The target is a peptidase C51 domain-containing protein from Virgisporangium ochraceum.

Target sequence: MRSRIMRMARLLAVFSFSGVLVATACPQPAVADPYNCSCVTYARSKTGLLGGPPTAAGYTETAMNERGYVRVSPRPGTIMVWDRNRKGAGAAGHMAIVTGAAYNGQTRKWTIDVRHVNWNGNCGEHPLRFTGASGMADWGNLDGVNFYFRR

Starting binder: MKLEELLEEIKKIAEVLEEEFESDDVLVITIKTDQMDDVERLIEKFGANANITYKGVGEPVNLHIWLEQ

The predicted pose of the binder on its target:
């Protein structure tokens, strides 16, 4: 997990309080990273999921059950957890909040919408849709990912 | 009809807000339930196919269910 924000250091030289704004070539603003680029910190902040495991992959079905969650099929409001090195996730796994889900019975494929942080190095909170080859994964099955809902 | 039986089983575990048989082999429903996994198992048990569309947390689920000819 990338927890550093020192590259986001205050670039005070690029902001002026003289009443003249540099409108067209504005330096990038300081990037706020309230989740420390941690997908787990993000998901916990949105759901109240209790911590403990050091990585997303550590939130196994057992760990989630201990935290009052039950494994379910994809649906909005669930926490989506990737096993390590599955469906585009790295060795730490991944975690996201599901905002939409659809199953196509004709093609037998899922489409899953999430909001998350720290996917392919994007530390900002952002949406993403997983379908077909999205994330270098086959969405004709759910092997390697699990969905959890709080009872 | 088999899909009629499936619908009756779904009604035991879900609130059916809209229902329409487009044919003997095609059922379109909008439901609300806390037991969506059970609905999915019922569809599978009856050997049916489905498009399932979740619109959002707390929103009804759209199901387009059909039997192969």
């Amino acid at each position: 997990m990338r927890s550093r924000i020192m590259r986001m250091a205050r670039l005070l030289a690029v902001f002026s309080f003289s009443g003249v704004l540099v409108a067209t070539a504005c330096p990038q603003p300081a990037v706020a990273d309230p989740y420390n680029c941690s997908c787990v910190t993000y998901a916990r902040s949105k759901t109240g999921l209790l911590g403990g495991p050091p990585t997303a992959a550590g939130y196994t079905e057992t760990a989630m059950n201990e935290r009052g969650y039950v494994r379910v099929s994809p649906r909005p409001g669930t926490i989506m957890v990737w096993d390590r090195n599955r469906k585009g996730a790295g060795a730490a796994g991944h975690m996201a909040i599901v905002t939409g889900a659809a199953y196509n019975g004709q093609t037998r494929k899922w489409t899953i919408d999430v909001r998350h942080v720290n996917w392919n190095g994007n530390c900002g909170e952002h949406p993403l849709r997983f379908t077909g080859a999205s994330g270098m994964a086959d969405w004709g099955n759910l092997d390697g990912v699990n969905f959890y809902f709080r009872r | 009809m088999k899909l009629e039986e499936l619908l009756e089983e779904i009604k035991k575990i879900a609130e059916v807000l809209e229902e329409e048989f487009e044919s003997d082999d095609v059922l379109v429903i909008t439901i609300k339930t806390d037991q969506m996994d059970d609905v999915e198992r019922l569809i599978e048990k009856f050997g049916a196919n489905a498009n399932i569309t979740y619109k959002g947390v707390g929103e009804p689920v759209n199901l387009h269910i059909w039997l192969e000819q």

All structures and binding changes here are computed by a structure prediction model, not measured.

## Mutant 1: N51K+Y54W

Per the model, N51K+Y54W probably impairs recognition of the target severely. In the starting design, binder N51 hydrogen-bonds to the backbone of target G105. Binder Y54 rests against target R75, P76 and A101 and pairs its backbone with A101. The mutant has no reliable pose, so either the long lysine or the bulkier indole could be responsible.

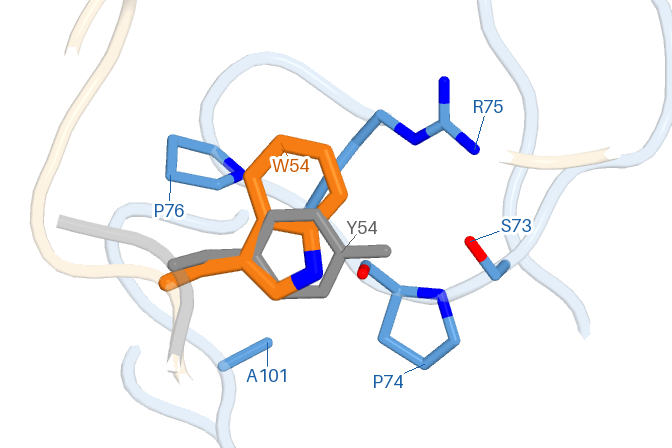
Y54W beside target R75, P76 and A101, with the old side chain gray, the new one orange and target residues blue. These views use one predicted model apiece and draw its polar contacts as dashes; some don't hold up in repeat predictions, and the text doesn't count them.

## Mutant 2: A50S+V57P

For A50S+V57P, predicted affinity falls sharply relative to the current lead. Binder A50 makes a backbone hydrogen bond with target G105, and binder V57 lies against target P76. Serine adds polarity to a strand and proline constrains a loop, but with no dependable pose, their effects cannot be separated.

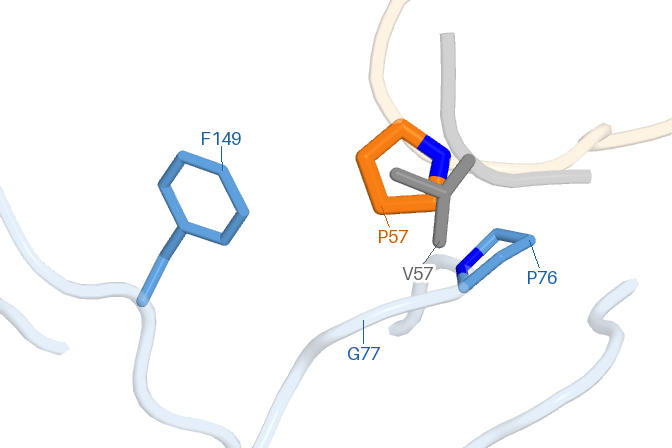
V57P, laid onto the earlier pose, near target P76, G77 and F149.

## Mutant 3: N51Y+Y54D

The expectation is that N51Y+Y54D greatly weakens binding, and the model cannot place the binder with confidence. Aspartate removes the ring that covers target R75, P76 and A101, while tyrosine replaces the small amide that bonds to target G105. Either could contribute.

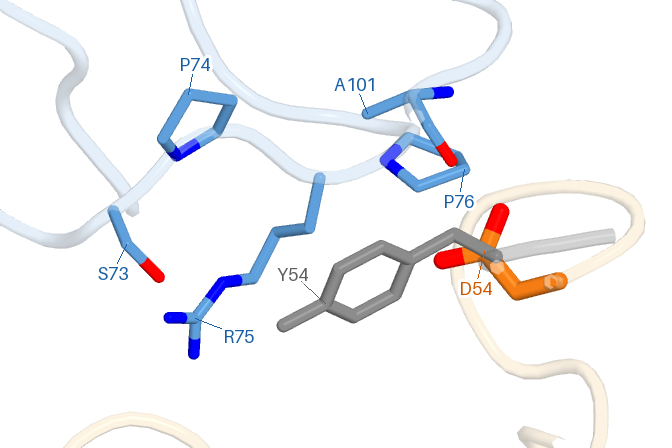
Y54D, laid onto the earlier pose, near target R75, P76 and A101.

## Mutant 4: G56D+V57W

Predicted binding with G56D+V57W worsens. Binder position 56 still only grazes the target, but W57 leaves target P76 for V72, R75 and F149, and the pose shifts. The binder's second helix gains contact with target M136, while binder D37 loses its salt bridge to R75 and Y54 comes off P76. The new packing apparently does not repay those losses.

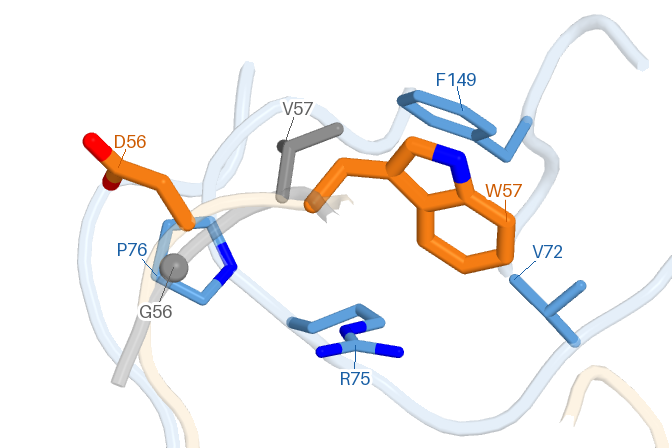
V57W and G56D near target V72, R75, P76 and F149, with the old binder laid onto the new pose.

## Mutant 5: I52T

Per the model, I52T probably does heavy damage to recognition, leaving no trustworthy pose. Binder I52 pairs its backbone with target Y103 and packs against that residue. Threonine keeps the branched shape but is smaller and carries a hydroxyl, which likely suits this hydrophobic contact poorly.

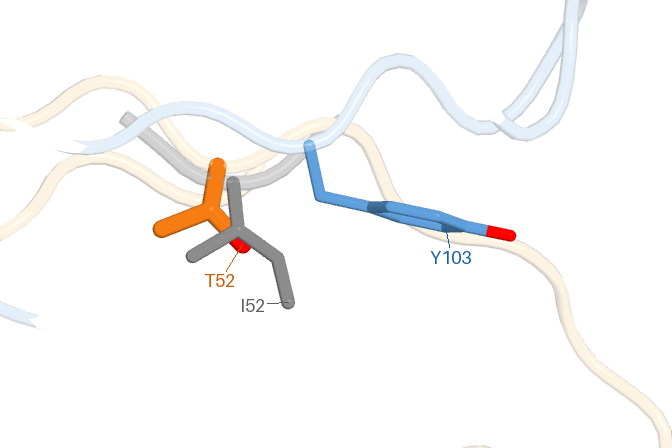
I52T, laid onto the earlier pose, beside target Y103.

## Mutant 6: Y54Q+G56R

For Y54Q+G56R, computed affinity drops steeply, and no convincing complex forms. Glutamine cannot offer the flat face that binder Y54 presents to target R75 and P76. Arginine replaces a glycine that only brushes P76, and its charge might be unwelcome near target R75.

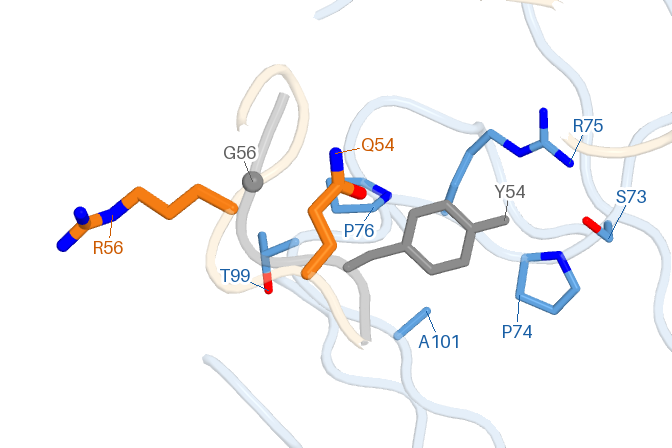
Y54Q and G56R, laid onto the earlier pose, near target R75, P76 and A101.

## Mutant 7: D37E+I52G

The forecast is that D37E+I52G weakens binding drastically, with the pose left uncertain. Binder D37 touches target V72, hydrogen-bonds to the side chain and backbone of S73, and forms a salt bridge with R75. Glutamate keeps the charge but changes its reach. Glycine removes the packing on target Y103 and favors strands poorly, which might alone explain the result.

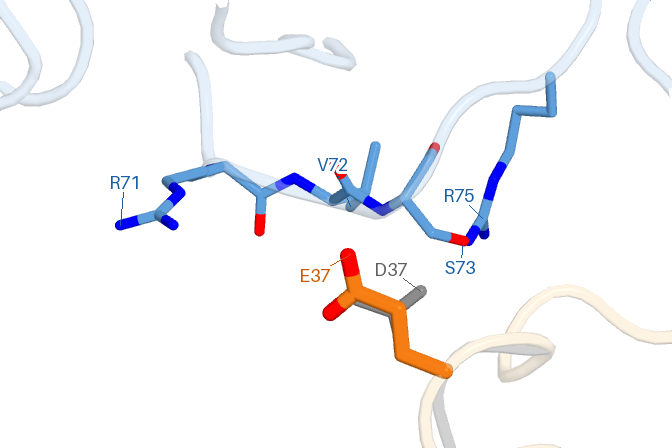
D37E, laid onto the earlier pose, near target V72, S73 and R75.

## Mutant 8: A50T+Y54N

Modelled binding with A50T+Y54N is much worse, and the binder finds no clear placement. Threonine adds bulk where the binder's backbone meets target G105, and asparagine gives up the ring against target R75 and P76. Failures with Y54 replaced keep recurring, though always alongside a second substitution.

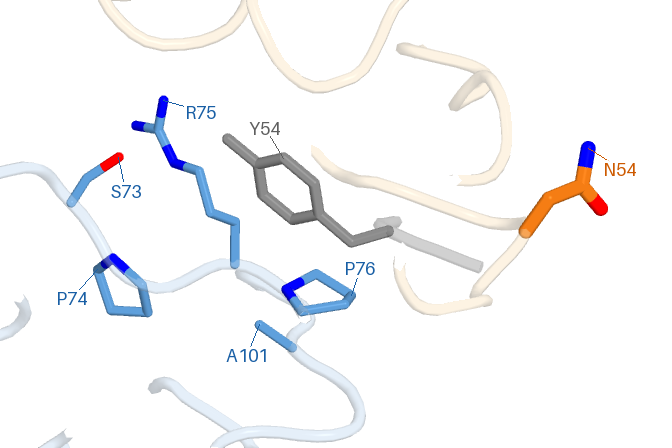
Y54N, laid onto the earlier pose, near target R75, P76 and A101.

## Mutant 9: I52V

Per the model, I52V probably leaves recognition intact. Valine keeps both the backbone pairing and the packing with target Y103, and binder Y54 gains contact with target W110. Valine and threonine are nearly the same shape, so the contrast with I52T suggests that hydrophobicity matters more here than length. The current lead keeps I52.

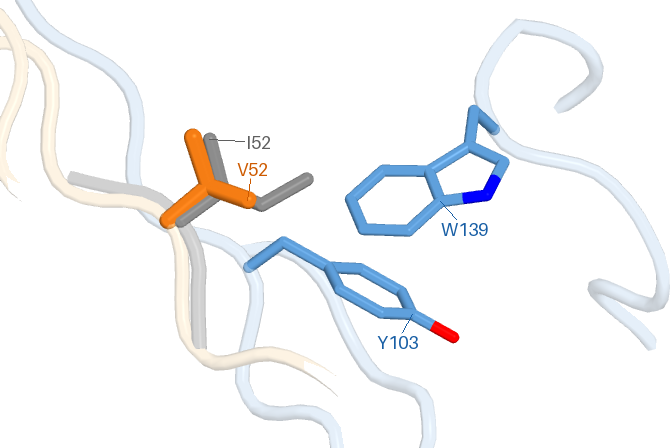
I52V beside target Y103 and W139.

## Mutant 10: D37L+A50Y

For D37L+A50Y, predicted affinity falls far below the current lead's. Leucine can make neither the hydrogen bonds to target S73 nor the salt bridge to R75, and tyrosine may crowd the strand pairing at target G105. No credible pose emerges to distinguish these explanations.

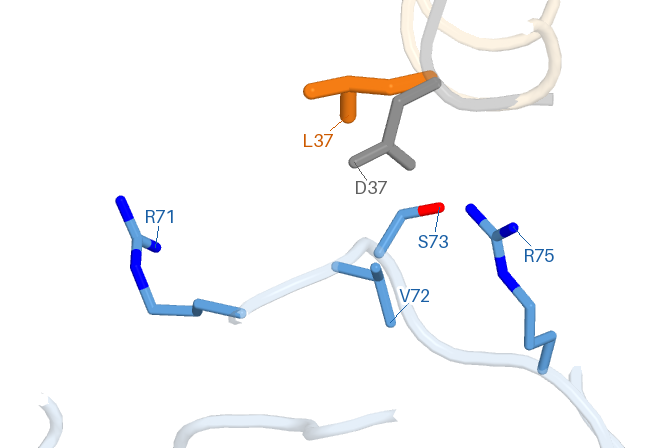
D37L near target V72, S73 and R75.

## Mutant 11: E5K

The model's best guess is that E5K strengthens binding. Position 5, in the binder's first helix, makes no consistent target contact as either residue. Binder Y54 gains packing on target W110, but it also does so with I52V without benefit, so the contacts do not explain the gain. This mutant becomes the current lead.

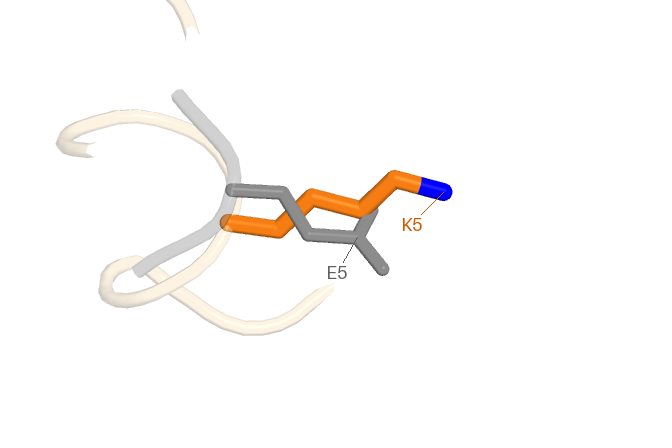
E5K, with no target residue close enough to be drawn.

## Mutant 12: E40M+N51D

Predicted binding with E40M+N51D improves. Binder position 40 trades a hydrogen bond to target S73 for packing against S73, W110, M136 and A137, while D51 keeps the bond to the G105 backbone. Binder E44 also engages target A137, and D37 lets go of V72. Flexible, nonpolar methionine plausibly suits this largely hydrophobic patch, though neither substitution is tested alone. Both join E5K in the current lead.

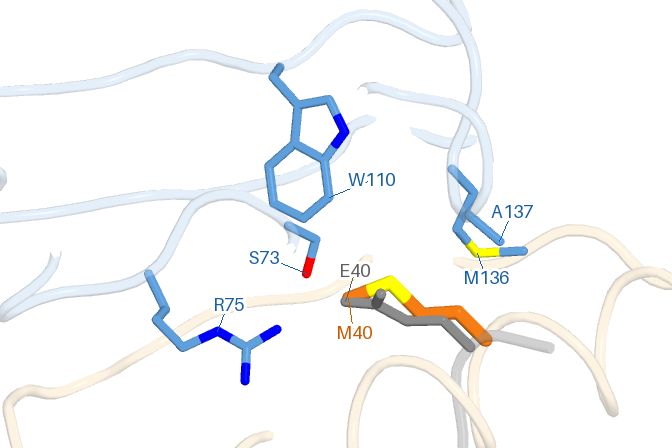
E40M among target S73, W110, M136 and A137.

## Mutant 13: D37Q+V57L

Per the model, D37Q+V57L probably impairs recognition badly. Binder Q37 merely leans on target S73, without the hydrogen bonds or the R75 salt bridge, and L57 only skims target P76 and G77. Binder M40 loses S73, W110 and M136. A new salt bridge from binder E68 to target R108 does not compensate, suggesting that the weakened sites matter more.

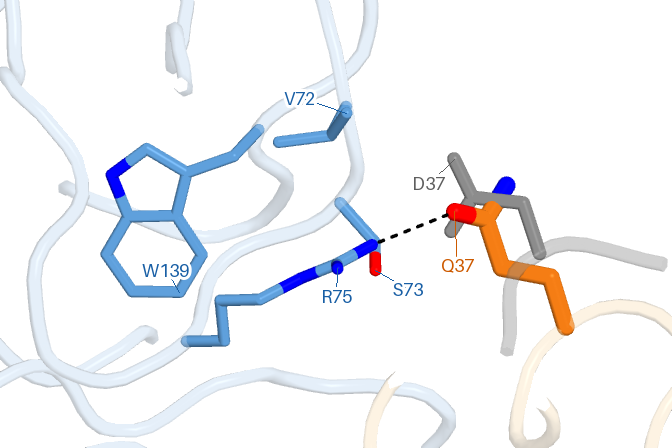
D37Q near target V72, S73, R75 and W139.

## Mutant 14: D51L+G56H

For D51L+G56H, computed affinity plunges relative to the current lead. The binder adopts a different pose, with L51 only glancing off target A101 and A102 and H56 making no lasting contact. Leucine's side chain cannot hydrogen-bond to target G105, a plausible cause, although histidine may also disturb the binder's loop.

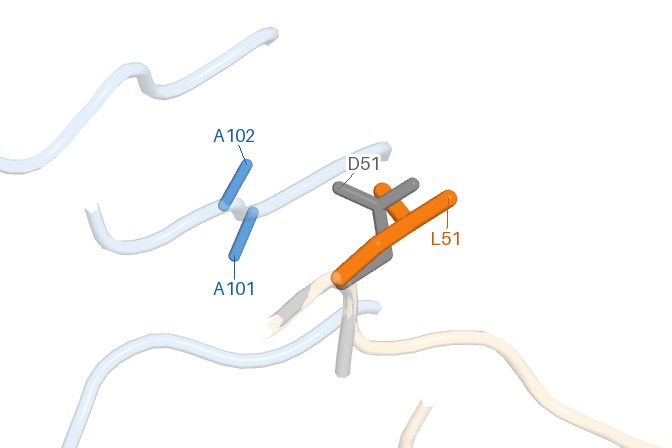
D51L near target A101 and A102, with the old binder laid onto the new pose.

## Mutant 15: M40L+W66F

The prediction is that M40L+W66F leaves binding about unchanged. Binder L40 keeps target M136 and A137 but not S73 or W110, which binder I52 now touches. Binder F66 covers target G105 and Q106 as tryptophan does, and N49 gains contact with G105. Both positions seem to tolerate a similar nonpolar side chain, but neither substitution is carried forward.

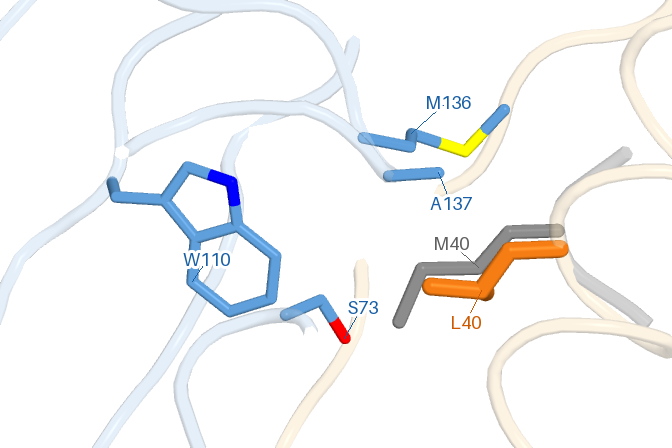
M40L near target S73, W110, M136 and A137.

## Mutant 16: E44M+N62D

Modelled binding with E44M+N62D improves. Binder position 44 gives up target M136 and A137, including a hydrogen bond, and packs on W139 instead. Binder D37 also engages W139, and T33 bonds through its backbone to target R75, while M40 leaves S73, W110 and M136. Position 62 has no stable target contact before or after. Methionine against the indole is therefore the likelier source of the gain, though it is not isolated. Both substitutions enter the current lead.

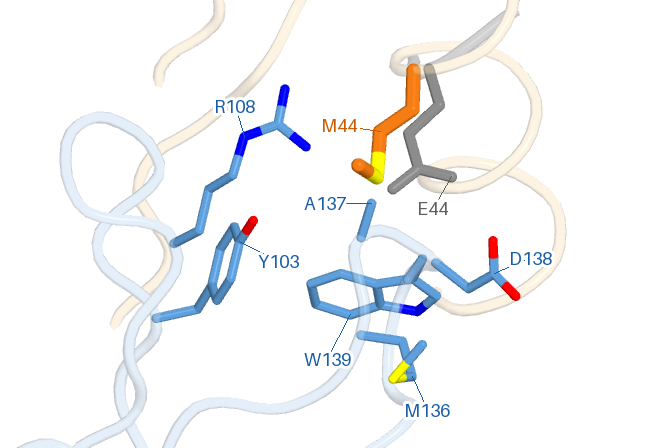
E44M near target M136, A137 and W139.

## Mutant 17: T53S+Y54W

Per the model, T53S+Y54W probably impairs recognition severely. Serine loses the contact of binder T53 with target A102. Binder W54 keeps target P76 and reaches G77 and F149, but gives up R75, W110 and A101, including the backbone pairing. The pose shifts, and binder D37 loses its hydrogen bond to target W139. The indole may be too large for the tyrosine's place, although serine could share the blame.

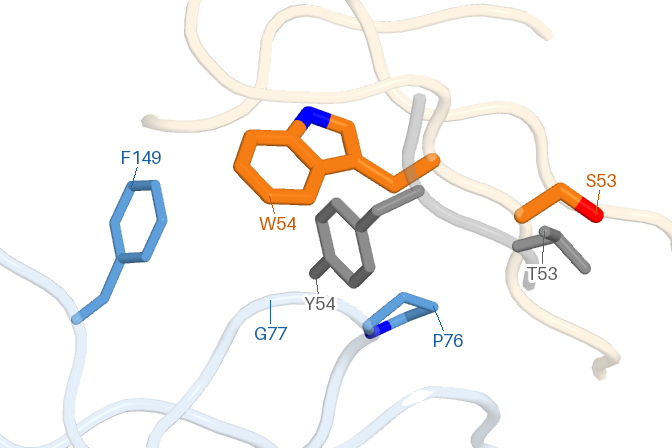
Y54W and T53S near target P76, G77 and F149, with the old binder laid onto the new pose.

## Final design and target preferences

The best design is mutant 16, carrying E5K+E40M+E44M+N51D+N62D. It has a confidently modelled interface and is predicted to bind far better than the starting design.

Final binder: MKLEKLLEEIKKIAEVLEEEFESDDVLVITIKTDQMDDVMRLIMKFGANADITYKGVGEPVDLHIWLEQ

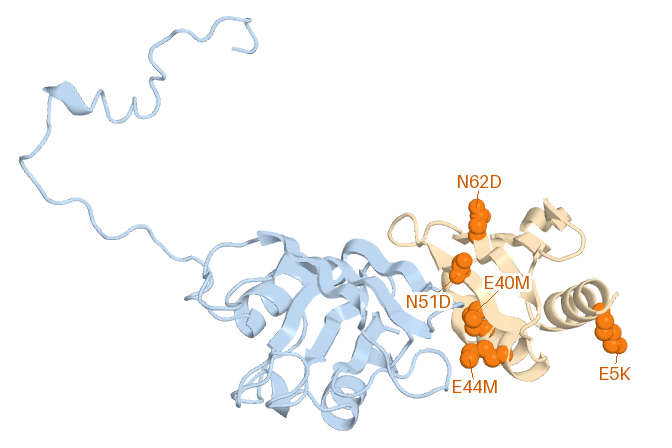
The final complex, with the target pale blue, the binder pale orange and side chains that differ from the start as orange spheres.

The predictions favor a binder that pairs its backbone with target A101, Y103 and G105, through binder positions 54, 52 and 50. Along this stretch, they favor isoleucine or valine at 52 against target Y103, aspartate or asparagine at 51 to bond with G105, and tyrosine at 54 against R75, P76 and W110. Binder A50, T53, G56 and V57 are best kept. At the periphery, tryptophan or phenylalanine at 66 covers target G105 and Q106, and binder E68 pairs with target R108.

On the binder's second helix, they favor aspartate at 37 to link target S73, R75 and W139, and methionines at 40 and 44 against W139. Leucine at 40 is tolerated in the earlier arrangement, against target M136 and A137.

The clearest thing to avoid is a polar residue at binder position 52. Replacing D37 or Y54, or adding bulk at 50, 51, 56 or 57, also accompanies weaker predicted binding, though that evidence comes entirely from paired substitutions.